# A nanobody against ribosomal RNA small subunit methyltransferase E from Profftella

Target sequence: MLRFYYPIPFIIGQYLYLPDNIVNHLNVLHIKYRNTIILFNGFGGEYIAKLISIKKKILIKISSFSSSEMELPYTIILIQALPENRKFNLIIEKSVELGVKIIQPITTNRCVQLNNERITKKRIRWKNIIISATEQSGRNILPILAPNISFNNWLISKIFCKRILLSPRGKQKLSHWANNNQYTQKVELLIGPEGGFTEKEENLASKYGVIILSLGRRILRTETASLVALAILNGAWGEM

Starting nanobody (VHH) sequence: EVQLVESGGGLVQAGGSLRLSCVASGIDISISDFAWYRQPPGNERDWVATIYDDWTFYADSVKGRFTVSRDNAKNTLYLQMNSLEPEDTATYYCWDLWLGIWGQGTLVTVSS

Computed backbone of the complex, before any changes:
């Protein structure tokens, strides 16, 4: 059943017209007649809607509500150093599927430097990817896309959770750490850009109490590292 | 630090107009989406309007009377409220859909 984000409250029995973005999506999929769709507004739960009229405008009726959710029982915050090209698009899409709660882009020494205009355009794209991945994965709550911050501002922020930096220099594997930390409720997971972190960045992170861990013997690309790290935590903590 | 600060509330006679402002800092509003809510005295917060991409959506109780807009240059969201009724009396809040952040609120009182 097709799922769409539509950020308004719904009332069971309500008739309403779908917005153009959803209409365009339905037209590409050639949906017709008495089909139903799912709507979610990000406030929790989802609504089943009946397609009443399918013309240039699409009229629907809200028929029922379900309060079920697909959220992890713990919070993973992905702190992702901005990678080159369109790699962040893939990271966002797949981290949403893996249940990430917050996506925090950061700028580190070895990142591509972007001006505000470029970041603004990319954030529009990133939002749309989050929406699409949330729709596809069956989640009813959008992950937060936090504003971009510098590595130093991330480090000095006051936070009361475990903070993990993934590096080939980590002496303990993430999987081992996760197995020994089964009751973690909230974790920040820091992934570097293609060039990794500088030694200065890793040393500074250690001074701030960040735990430096590894993902095994081989060097992983940044998009691989982020997804593998999420999968390892979910596997260790019973969600995969 | 990301903050939303509402202003423009006050006392107004029924049939009058007010424009509420929500000034954002620490985030560029052009890359986010927002809603206005209101909390009548002694009641829960009620949805008023949403601005999402280029679309606006309104609660039935305010449709035709209220208009949401944004001014990206001033990093400010607006709620233009016309034909105000005593039932519109509430504290009005703006809310960032992506960050889940509320403003502090601004009180609107509509007298008959």
């Amino acid at each position: 059943m097709l799922r769409f984000y539509y950020p308004i409250p719904f009332i069971i029995g309500q008739y309403l017209y779908l917005p153009d973005n959803i209409v365009n999506h339905l037209n590409v999929l050639h949906i017709k007649y008495r089909n139903t769709i799912i709507l979610f507004n990000g406030f929790g739960g989802e609504y089943i809607a009946k397609l009443i009229s399918i013309k240039k405008k699409i009229l629907i009726k809200i028929s029922s509500f379900s309060s079920s959710e697909m959220e992890l029982p713990y919070t993973i915050i992905l702190i992702q150093a901005l990678p080159e090209n369109r790699k962040f698009n893939l990271i966002i899409e797949k981290s949403v599927e893996l249940g990430v709660k917050i996506i925090q882009p950061i700028t580190t020494n070895r990142c591509v430097q972007l001006n505000n205009e470029r970041i603004t355009k990319k954030r529009i794209r990133w939002k749309n990817i989050i929406i699409s991945a949330t729709e596809q994965s069956g989640r009813n709550i959008l992950p937060i896309l936090a504003p971009n911050i510098s590595f130093n501002n991330w480090l000095i922020s006051k936070i009361f959770c475990k903070r993990i930096l993934l590096s080939p220099r980590g002496k303990q594997k993430l999987s081992h750490w996760a197995n020994n930390n089964q009751y973690t409720q909230k974790v920040e997971l820091l992934i570097g850009p293609e060039g990794g972190f500088t030694e200065k960045e890793e040393n500074l992170a250690s001074k701030y109490g960040v735990i430096i861990l590894s993902l095994g013997r081989r060097i992983l690309r940044t998009e691989t590292a982020s997804l593998v790290a999420l999968a390892i935590l979910n596997g260790a903590w019973g969600e995969m | 630090e990301v903050q939303l600060v509402e202003s423009g509330g006050g006392l107004v006679q029924a049939g009058g107009s007010l424009r509420l402002s929500c000034v954002a800092s620490g985030i560029d509003i052009s890359i986010s989406d927002f809603a206005w809510y209101r909390q009548p005295p002694g009641n829960e917060r009620d949805w008023v309007a949403t601005i999402y991409d280029d679309w606006t959506f309104y609660a039935d109780s305010v449709k035709g009377r209220f208009t949401v807009s944004r001014d990206n240059a001033k990093n400010t969201l607006y709620l233009q409220m016309n034909s105000l009724e005593p039932e519109d009396t509430a504290t009005y809040y703006c809310w960032d859909l992506w960050l889940g952040i509320w403003g502090q609120g601004t009180l609107v009182t509509v007298s008959s």

Residues are numbered sequentially along each chain, without an antibody numbering scheme. The site on the methyltransferase combined a largely nonpolar stretch from Y5 to P9, nearby P19 and N21, a helical face from T120 to I131, and loop residues including F43, L142 and P147. The nanobody, 112 residues long, met this surface with all three CDRs and part of its framework.

All structures and binding outcomes described here were computed, not measured. Each variant was compared with the working design, the best sequence found up to that point.

## F57L

Compared with the starting design, F57L was predicted to bind worse. The binder's F57, in CDR2, had rested against target Y6, I8 and P19. The leucine variant could not be placed on the target with confidence, so its contacts offered no explanation, and phenylalanine was kept.

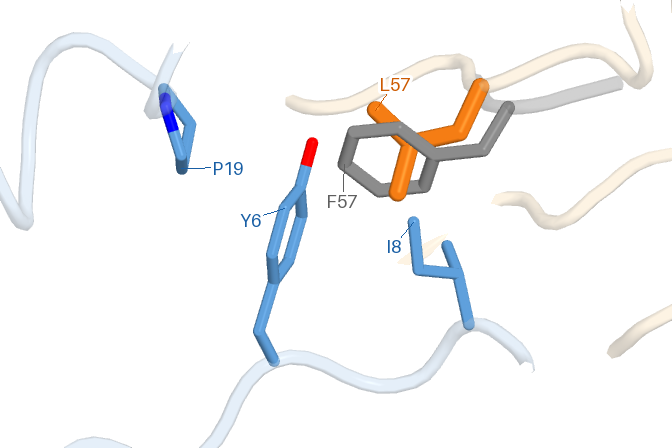
F57L beside target Y6, I8 and P19, with the old side chain gray, the new one orange and target residues blue. Only one of the repeated predictions is pictured each time, with dashes for its possible hydrogen bonds; only those that persist from model to model count as bonds in the text.

## Y52W

With Y52W included, the binder was expected to far outperform the starting design. Tyrosine at this CDR2 position had lain against target Y5, P7 and I131. Tryptophan kept all three partners and also reached N21, suggesting that its larger ring system covered the patch more completely. Y52W entered the working design.

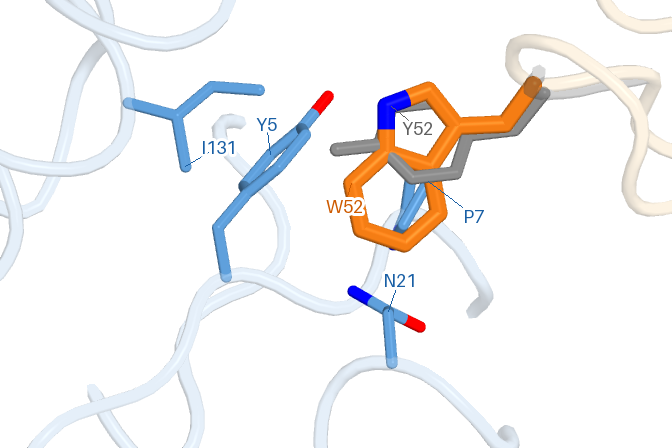
Y52W with target Y5, P7, N21 and I131.

## F57Y

As a result of F57Y, predicted affinity fell. Tyrosine preserved the packing of phenylalanine against target Y6, I8 and P19 and added a hydrogen bond to N21, so the contacts alone did not account for the loss. A new hydrogen bond need not repay the cost of taking its polar groups out of water. F57 stayed.

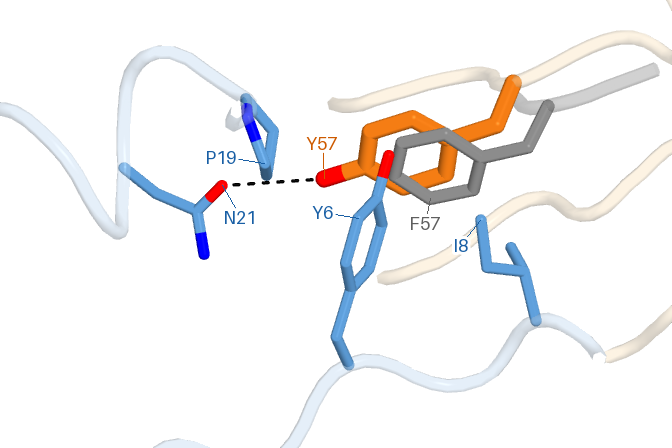
F57Y with target Y6, I8, P19 and N21.

## W52I

Applied to the working design, W52I strongly disfavored binding in the model. Tryptophan had spanned target Y5, P7, N21 and I131, whereas isoleucine yielded no reliable complex. A short, branched side chain probably could not replace that broad, flat surface, and W52 was retained.

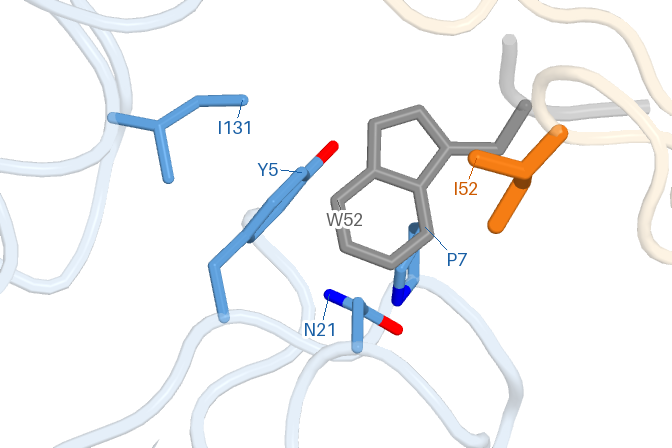
W52I with target Y5, P7, N21 and I131.

## T50H

T50H was predicted to be far worse than the working design. The binder's T50, in CDR2, had touched target P7 and formed a hydrogen bond to its backbone. With histidine, the binding geometry was uncertain. An imidazole ring is bulkier than threonine and holds its polar atoms farther out, which may have been incompatible with that close approach. T50 was kept.

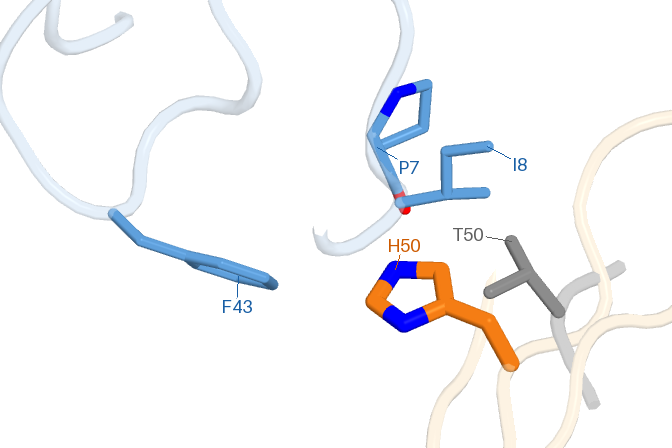
T50H with target P7, I8 and F43.

## I31V

Carrying I31V, the binder was expected to outbind the working design. In that design, I31 of CDR1 had contacted only target R123. Valine, one carbon smaller, touched both T120 and R123, and its backbone formed a hydrogen bond to K127. The shorter side chain may have let the loop settle more snugly against the helix. I31V was carried forward alongside Y52W.

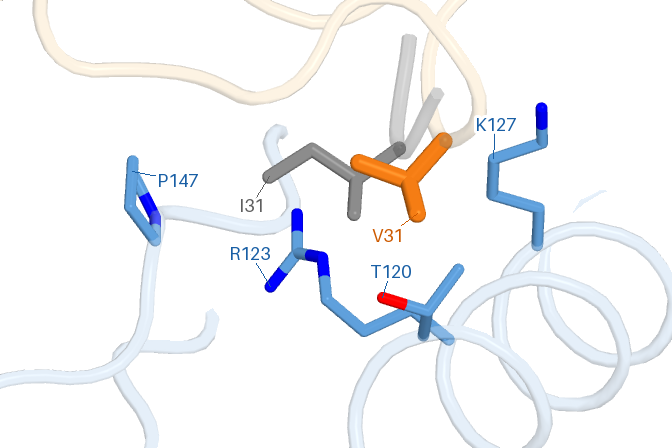
I31V with target T120, R123, K127 and P147.

## F57V

Predicted affinity declined with F57V. Where phenylalanine had bridged target Y6, I8 and P19, valine reached only I8. It was equally nonpolar in character but apparently too short to span the patch, so the working design kept F57.

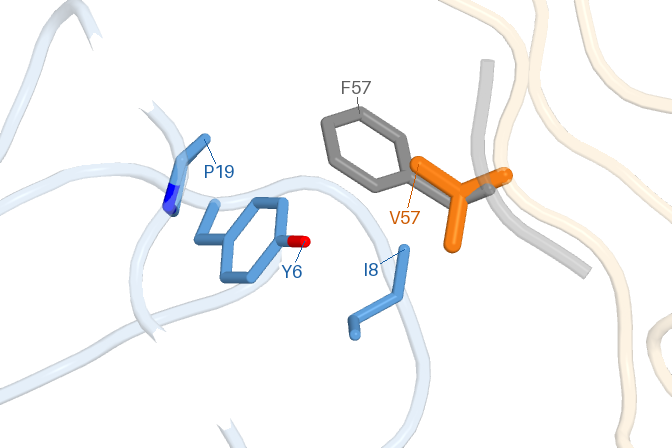
F57V with target Y6, I8 and P19.

## F57W

Introducing F57W disfavored binding in the prediction. Tryptophan retained the contacts with target Y6, I8 and P19, added one with P7 and formed a hydrogen bond to Y6. As with tyrosine, the added interactions left the decline unexplained, although the pattern suggested a site closely matched to a plain phenyl ring. The mutation was dropped.

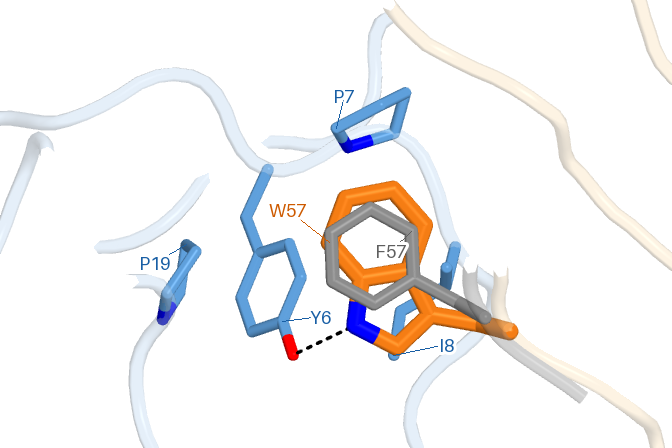
F57W with target Y6, P7, I8 and P19.

## W55N

Relative to the working design, W55N gave better predicted binding. Tryptophan at this CDR2 position had leaned on target N21, which asparagine only grazed, so no new contact explained the gain. A small polar residue may simply have suited this polar edge of the site better than a bulky aromatic one. W55N joined Y52W and I31V in the working design.

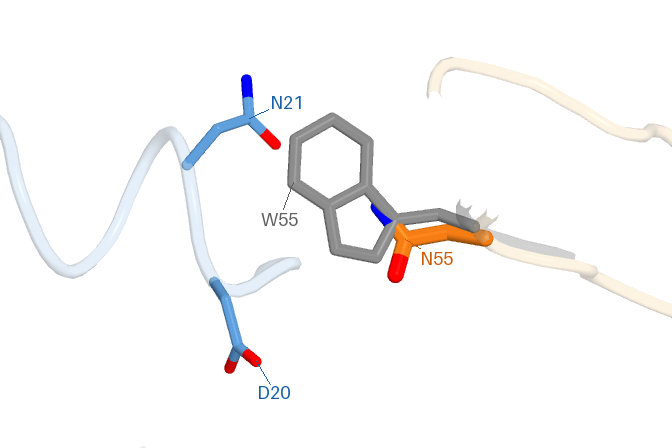
W55N with target D20 and N21.

## T50I

With T50I in place, the binder was expected to fall far short of the working design. Threonine's hydrogen bond to the backbone of target P7 disappeared, and isoleucine lay against I8 instead. Both side chains branch at the beta carbon, but isoleucine is larger and has no hydroxyl. Together with the histidine result, this pointed to a need for a small hydrogen-bonding residue, and T50 remained.

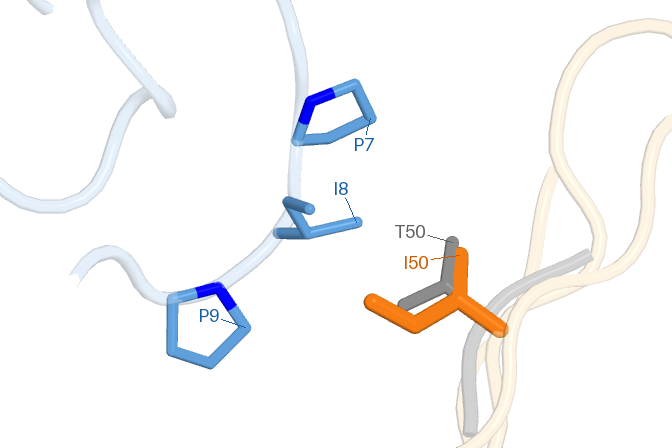
T50I with target P7, I8 and P9.

## V31E

As a result of V31E, predicted affinity was essentially neither gained nor lost. In the current working design, valine contacted target T120, R123 and I124 and made its backbone hydrogen bond to K127. Glutamate still touched T120 and R123, adding a hydrogen bond to the former and a salt bridge to the latter.

It gave up the I124 and K127 interactions, however, and the bond between binder T50 and target P7 was also lost. These gains and losses appeared to cancel, and V31 was kept.

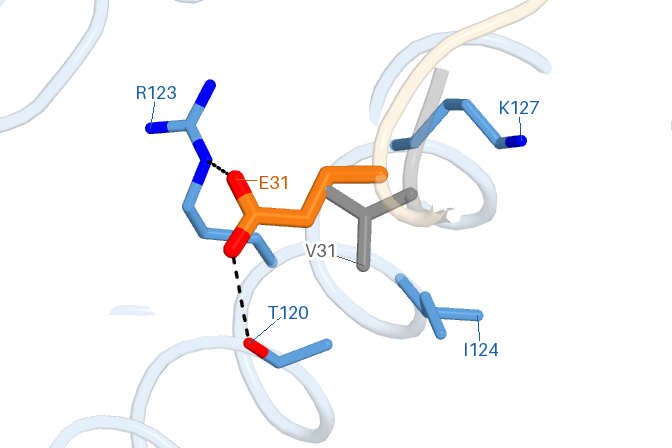
V31E with target T120, R123, I124 and K127.

## W52N

Applied to the working design, W52N was strongly unfavorable for modelled binding. Tryptophan had by now been covering target Y5, P7 and N21, and asparagine retained only P7. In CDR3, the binder's L99 also shifted from target P147 to I144. The small amide probably left too much of the patch uncovered, and the mutation was discarded.

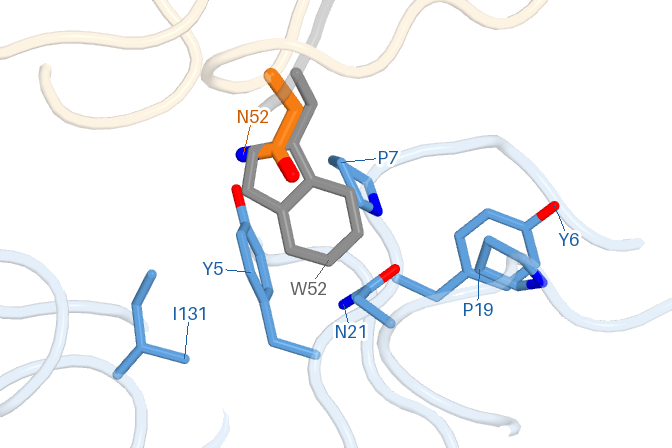
W52N with target Y5, Y6, P7, P19, N21 and I131.

## W52Y

The reversion W52Y was computed to bind far worse than the working design. Tyrosine kept the contacts with target Y5 and P7 and touched I131, but lost N21. This mirrored the earlier gain from Y52W and suggested that aromatic character alone was insufficient without the size and shape of the indole. W52 stayed.

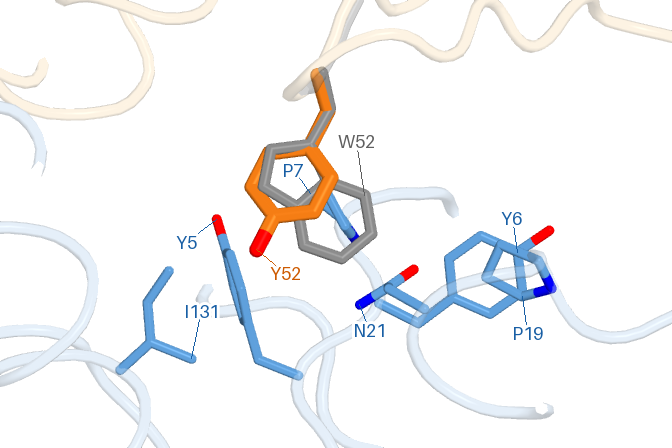
W52Y with target Y5, Y6, P7, P19, N21 and I131.

## V31L

With V31L, the binder was expected to underperform the working design. Leucine preserved the backbone hydrogen bond to target K127 and the contact with T120, but lost valine's contacts with R123 and I124. Binder L99 also parted from target P147. Like isoleucine, this larger hydrocarbon side chain seemed to fit the helix less well, and V31 was retained.

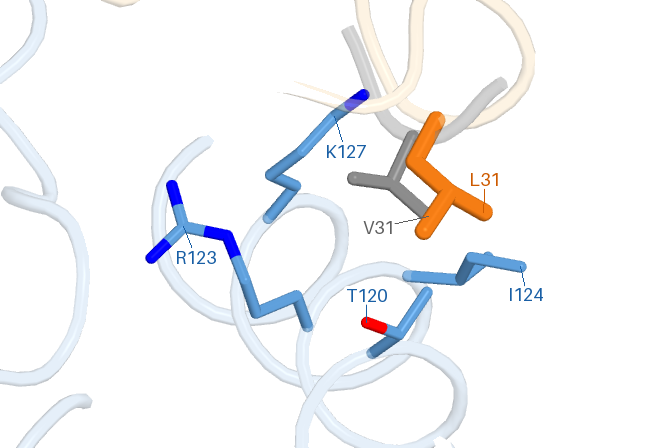
V31L with target T120, R123, I124 and K127.

## F57L in the Y52W/I31V/W55N background

In this background, F57L caused a large loss of predicted affinity. Leucine touched target Y6 and I8 but, unlike phenylalanine, missed P19. Elsewhere, binder W52 picked up target Y6 while binder L99 lost target P147, hinting at a shift across the interface. Leucine, like valine, appeared unable to fill the ring's place, and F57 was kept.

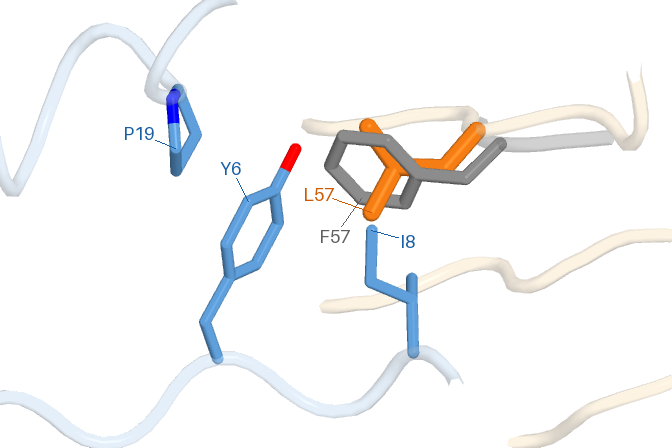
F57L with target Y6, I8 and P19.

## The final design

The best design overall was I31V/Y52W/W55N. It was predicted to bind far better than the starting nanobody, and its interface was modelled with confidence.

Final sequence: EVQLVESGGGLVQAGGSLRLSCVASGIDISVSDFAWYRQPPGNERDWVATIWDDNTFYADSVKGRFTVSRDNAKNTLYLQMNSLEPEDTATYYCWDLWLGIWGQGTLVTVSS

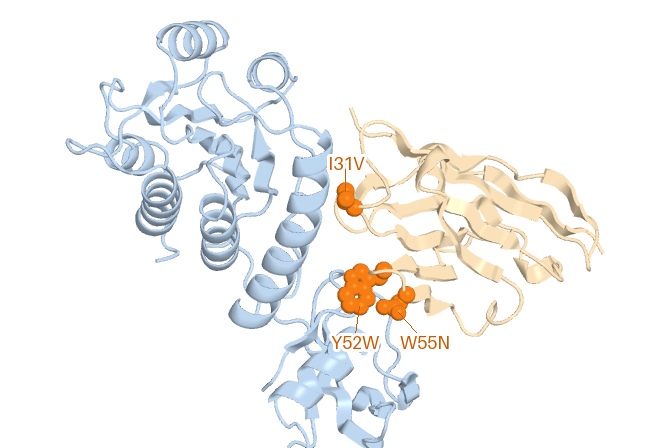
The whole final complex, with the target pale blue, the binder pale orange and side chains that differ from the start shown as orange spheres.

## What the target wants from a binder

The predictions favored a closely fitted CDR2 along the target's N-terminal stretch. Binder position 52 called for tryptophan against target Y5, P7 and N21, and position 57 for phenylalanine across target Y6, I8 and P19. Position 50 was best served by threonine, hydrogen-bonded to the backbone of target P7. At binder position 55, asparagine was preferred to tryptophan despite making almost no contact.

On the helical face, the predictions favored compact valine at binder position 31, with glutamate about equal through its pairing with target R123.

The remaining contacts came from positions that were never varied, so their preferences were untested. Binder D33 formed a salt bridge with target K127, and binder W98 lay against target K127, I130, I131 and L142. The binder's W47 covered target I8 and P9, its W95 met target F43, its L97 met target P7, and its V2 and L99 both touched target P147.

The changes to avoid, according to the predictions, were smaller side chains at binder position 52, bulkier ones at 50, and leucine or isoleucine at 31. At 57, both aliphatic residues and larger, more polar rings were disfavored, even when those rings added a hydrogen bond.